Nanobody mutations against a MarR family protein

Proline is the most distinctive residue of this site, recurring throughout its loops. The target is a MarR family protein from Actinomycetota, possibly a single domain of it, and the binder is a nanobody. All structures and binding effects here are model predictions, so experiments might show something different.

Target sequence: MWTFLTNHAHVLLAIAGEPTSRLRDVAASVGITERAAQAIVADLEAAGYLRRSRVGRRNEYTINPSGQFRHPVESGHQIGELLALFSDPPPPEPATPSPPAPTRRDTAT

Starting nanobody: QLQLVESGGGLVQAGGSMRLSCAASRNIEFHYMGWHRQAPGKQRELVAKIIFNYINYADSVKGRFTISRDNTKNTVYLQMNSLKVEDTAVYYCAAWDLLNRDTYWGQGTQVTVSS

Numbering runs sequentially along each chain and follows no antibody scheme. Each candidate carries a mutation in the nanobody and is compared with the parent, the best design so far.

Q: What does D97Y do in CDR3? The starting design cannot be placed reliably on the target, so Asp97 has no known partners.

A: Computed binding goes down. The candidate's placement is also uncertain, so contacts cannot explain the result.

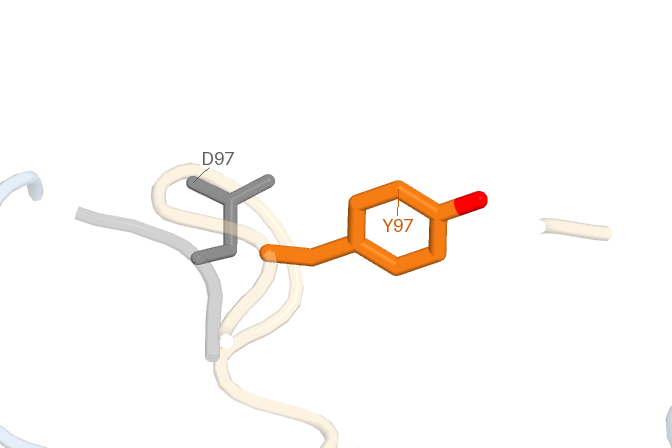
D97Y is shown with the old binder laid onto the new pose, the old side chain gray and the new orange; target residues, blue in other close-ups, are too distant to draw. In every panel, a dashed line is a polar contact in that particular model; the text goes by what most predictions agree on, which may be fewer bonds.

Q: How does F30M fare in CDR1, where the contacts of Phe30 are likewise unknown?

A: It comes out behind in the prediction. The pose stays unresolved, though a flexible methionine may be a poor substitute for a flat ring.

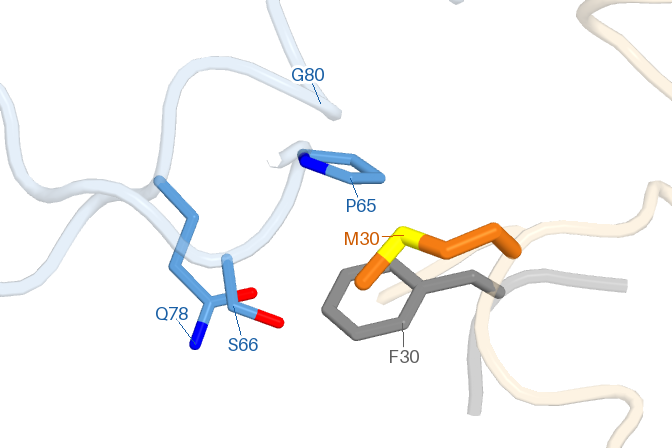
F30M is shown with target Pro65, Ser66, Gln78 and Gly80.

Q: What about L98F, which puts a ring in place of a CDR3 leucine with no established partners?

A: Computed binding stays about the same. No dependable pose emerges, and the parent keeps Leu98.

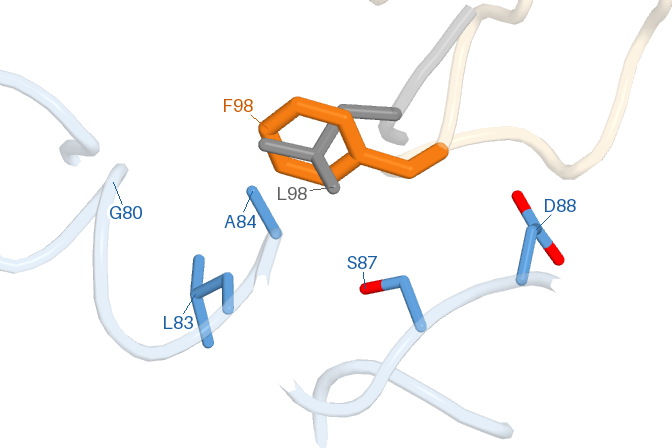
L98F appears beside target Gly80, Leu83, Ala84, Ser87 and Asp88.

Q: What follows from the opposite exchange, F52L, at a CDR2 position whose contacts are also undefined?

A: This candidate is expected to be a weaker binder. Leucine may offer too little surface, but there is no reliable structure to support that.

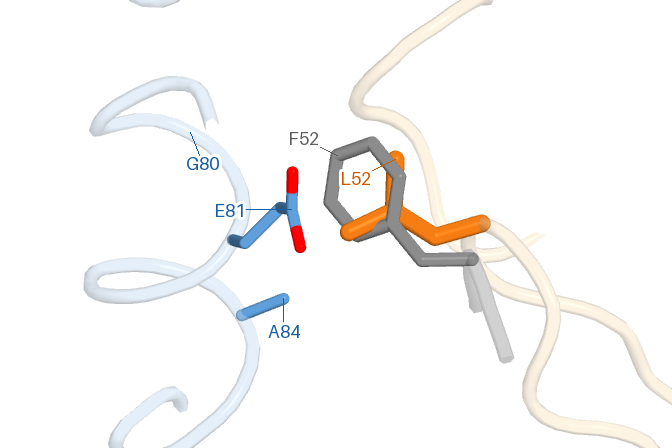
F52L is shown with target Gly80, Glu81 and Ala84.

Q: What does Y32W do in CDR1, where Tyr32 has no assignable contacts?

A: Computed binding goes up sharply, and this candidate becomes the parent. The nanobody now has a well-defined pose, with Trp32 hydrogen bonding to target Ser87. The indole combines a broad face with a hydrogen bond donor, which probably helps anchor this target loop.

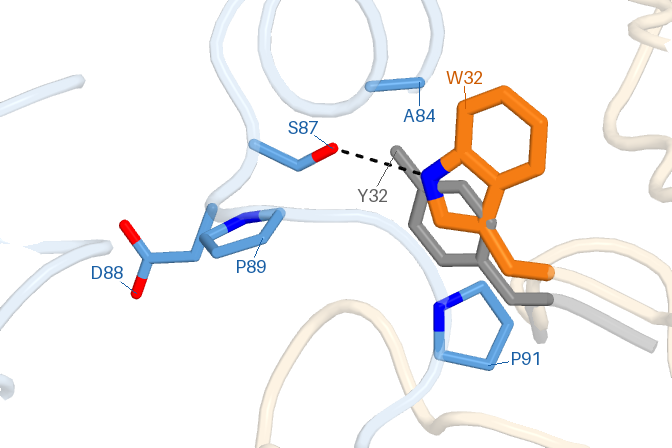
Y32W is drawn with target Ala84, Ser87, Asp88, Pro89 and Pro91.

Q: In this parent, Phe30 rests against target Pro65 and Ser66. How does F30I compare?

A: It comes out far behind in the prediction, and the defined pose is lost. Hydrophobic character alone seems insufficient here, perhaps because branched isoleucine cannot lie against proline as an aromatic ring does.

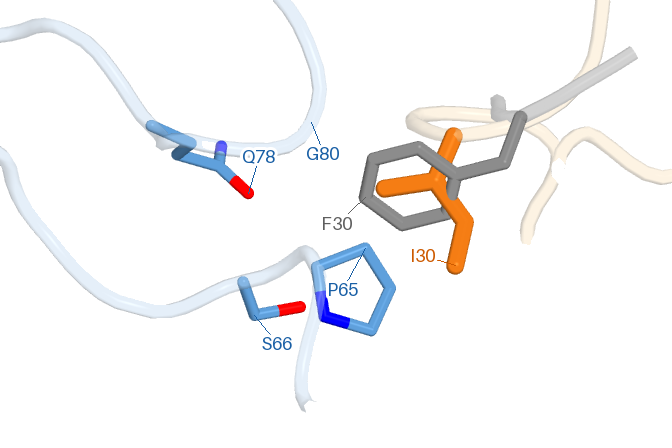
F30I appears with target Pro65, Ser66, Gln78 and Gly80.

Q: Ile51 in CDR2 contacts target Ala84, in a helix. What happens with I51K?

A: Computed binding goes down steeply, and the nanobody can no longer be placed with confidence. A likely reason is that alanine's methyl group offers nothing to offset burying a lysine's charge.

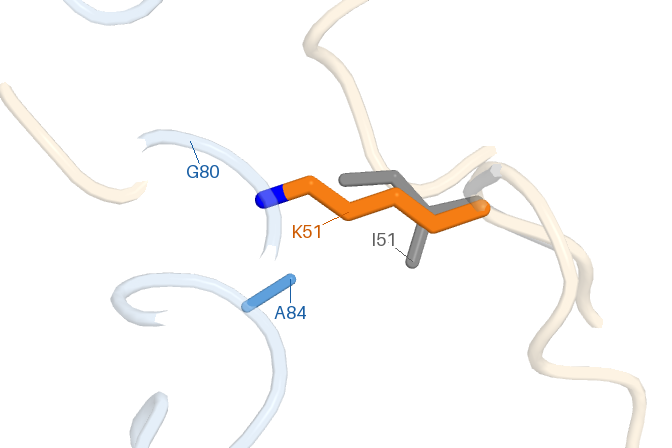
I51K is laid onto the parent's pose, beside target Gly80 and Ala84.

Q: Leu99 in CDR3 sits against target Pro65. What is the effect of L99N?

A: A weaker binder is expected. Asn99 only grazes target Ala16, Pro19, Ile63, Pro65 and Leu83, a nonpolar patch that probably suits an amide poorly. The pose shifts, and the nanobody loses both the hydrogen bond from Glu29 to target Gln78 and the contact of Trp96 with target Ser87.

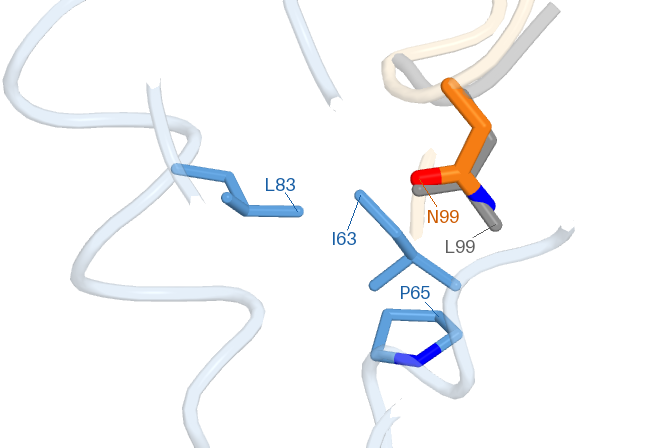
L99N is shown with target Ile63, Pro65 and Leu83.

Q: Tyr54 in CDR2 hydrogen bonds to the backbone of target Glu81 and lies against Ala84 and Leu85 in the same helix. How does Y54L fare?

A: It comes out ahead in the prediction, making Y32W/Y54L the parent. Leu54 gives up the hydrogen bond but keeps both nonpolar contacts as the pose adjusts. Leucine may fit this helix surface well enough to outweigh the lost bond.

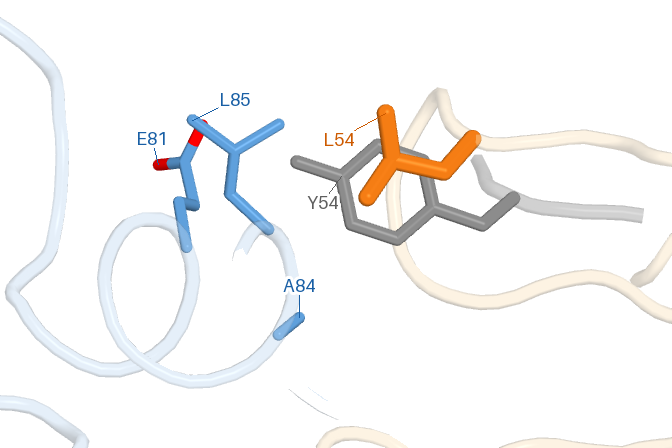
Y54L appears beside target Glu81, Ala84 and Leu85.

Q: Thr103 in CDR3 just brushes target Pro90. What does T103S change?

A: Computed binding is essentially level, and the parent stays. Ser103 makes the same glancing contact, so threonine's methyl group appears to matter little. Nanobody Lys49 gains a contact with target Pro89, without evident benefit.

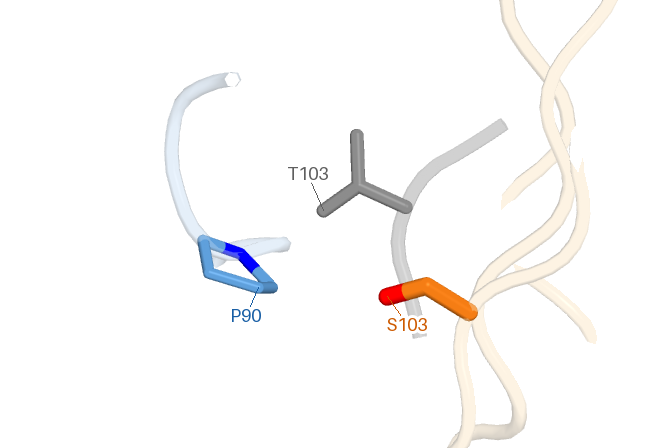
T103S is shown with target Pro90.

Q: Ala94 in CDR3 makes no consistent contact with the target. What comes of A94W?

A: Computed binding goes up, and Y32W/Y54L/A94W becomes the parent. The pose shifts, and Trp94 meets target Pro89. The large ring plausibly spans a gap that alanine cannot, giving the proline an aromatic face to lie on.

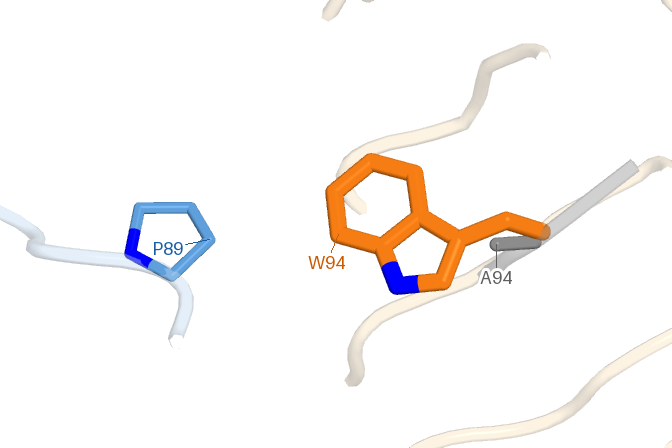
A94W is drawn with target Pro89.

Q: Nanobody Trp32 now hydrogen bonds to target Ser87 and contacts target Pro89. What does the reversal W32Y do?

A: It falls behind in the prediction. Tyr32 still meets the proline but lacks the hydrogen bond, suggesting that this bond is part of tryptophan's advantage. Elsewhere in the nanobody, Trp96 gains contact with target Asp88, while Leu54 loses target Leu85.

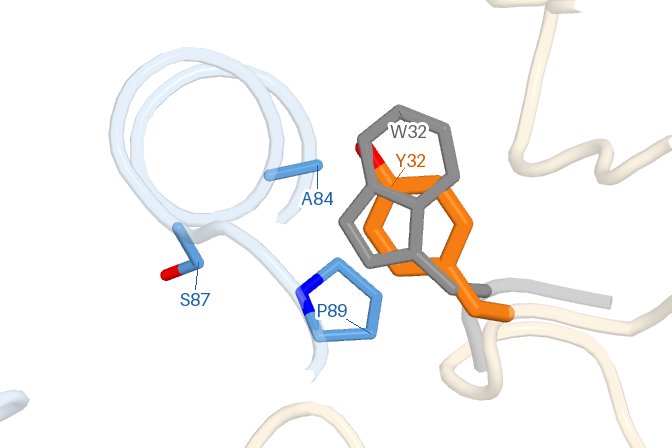
W32Y appears with target Ala84, Ser87 and Pro89.

Q: Trp96 in CDR3 lies across target Ser87, Pro89 and Pro90. How does W96L compare?

A: The candidate is expected to be a weaker binder. Leu96 retains only Pro89, probably because it is too small to cover the stretch. In the shifted pose, nanobody Trp32 loses its hydrogen bond and nanobody Phe30 loses target Gly80. In the framework, Arg44 trades target Pro92 for Pro94, which nanobody Trp105 also reaches.

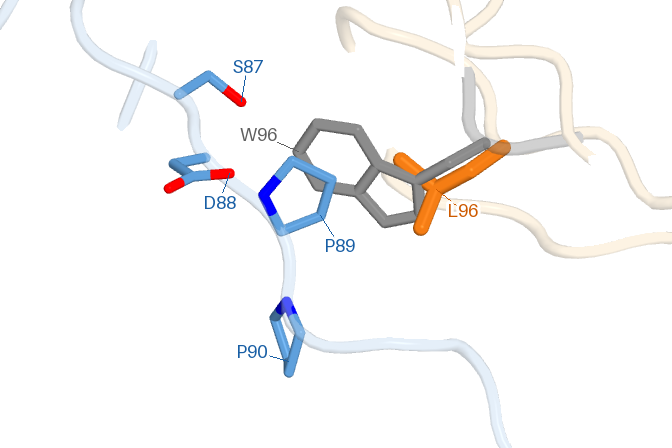
W96L is shown with target Ser87, Asp88, Pro89 and Pro90.

Q: The parent's Phe30 now contacts target Pro65, Ser66, Gln78 and Gly80. What happens with F30N?

A: Computed binding goes down by a wide margin. The pose moves, and Asn30 keeps only Pro65, while nanobody Arg44 loses target Pro92. Despite the polar neighbors, a small amide apparently cannot replace the ring's broad surface.

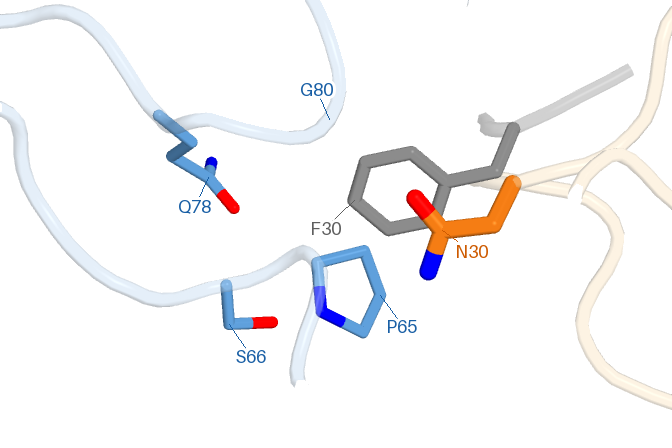
F30N is drawn with target Pro65, Ser66, Gln78 and Gly80.

Q: Nanobody Leu99 still rests on target Pro65. What does L99W do?

A: A much weaker binder is expected. Trp99 only skims target Pro19 and Ile63, and nanobody Phe30 and Leu98 both lose target Gly80. The indole may be too bulky to seat. Taken with L99N, this suggests that both size and nonpolar character matter here.

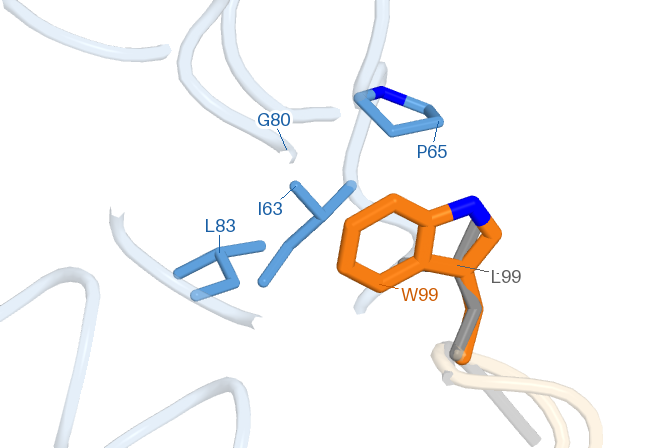
L99W appears beside target Ile63, Pro65, Gly80 and Leu83.

Q: How does F30V fare, replacing the CDR1 ring that spans target Pro65, Ser66, Gln78 and Gly80?

A: It comes out far behind in the prediction. Val30 reaches only Pro65, and nanobody Leu98 loses target Gly80. Methionine, isoleucine, asparagine and valine all trail phenylalanine, which points to a need for its flat shape and reach.

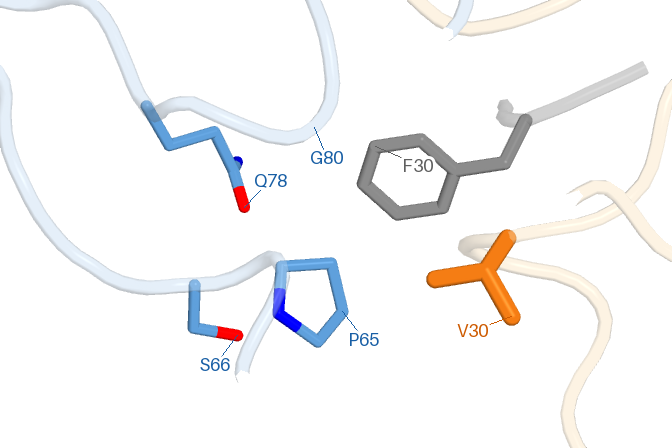
F30V is shown with target Pro65, Ser66, Gln78 and Gly80.

The best design overall is Y32W/Y54L/A94W. It comes out far ahead of the start in the prediction and has a confidently modelled interface.

Final nanobody: QLQLVESGGGLVQAGGSMRLSCAASRNIEFHWMGWHRQAPGKQRELVAKIIFNLINYADSVKGRFTISRDNTKNTVYLQMNSLKVEDTAVYYCWAWDLLNRDTYWGQGTQVTVSS

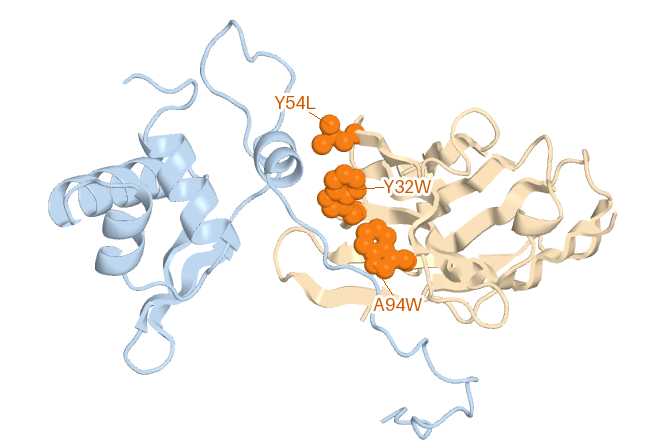
The whole final complex shows the target in pale blue and the nanobody in pale orange, with the side chains of Y32W/Y54L/A94W as orange spheres.

Against this target, the predictions favor aromatic faces along the proline-rich loop. Nanobody Trp32, Trp94 and Trp96 gather around target Pro89, with Trp32 also hydrogen bonding to target Ser87. Near target Pro65, they favor phenylalanine at nanobody position 30 and a medium-sized nonpolar leucine at 99. The target helix around Ala84 is covered by hydrophobic side chains, the nanobody's Ile51, Phe52, Leu54 and Leu98.

Other modelled contacts come from nanobody positions that no candidate varies. Glu29 hydrogen bonds to target Gln78 and Arg101 to the backbone of target Gly17, while framework His36, Arg44 and Trp105 meet target Pro92.

In the nanobody, the predictions argue against giving up the rings at 30, 52 and 96, putting lysine at 51 or tyrosine at 32 or 97, and making 99 polar or bulky. They favor well-fitted nonpolar contact, even where it costs a hydrogen bond, as at 54.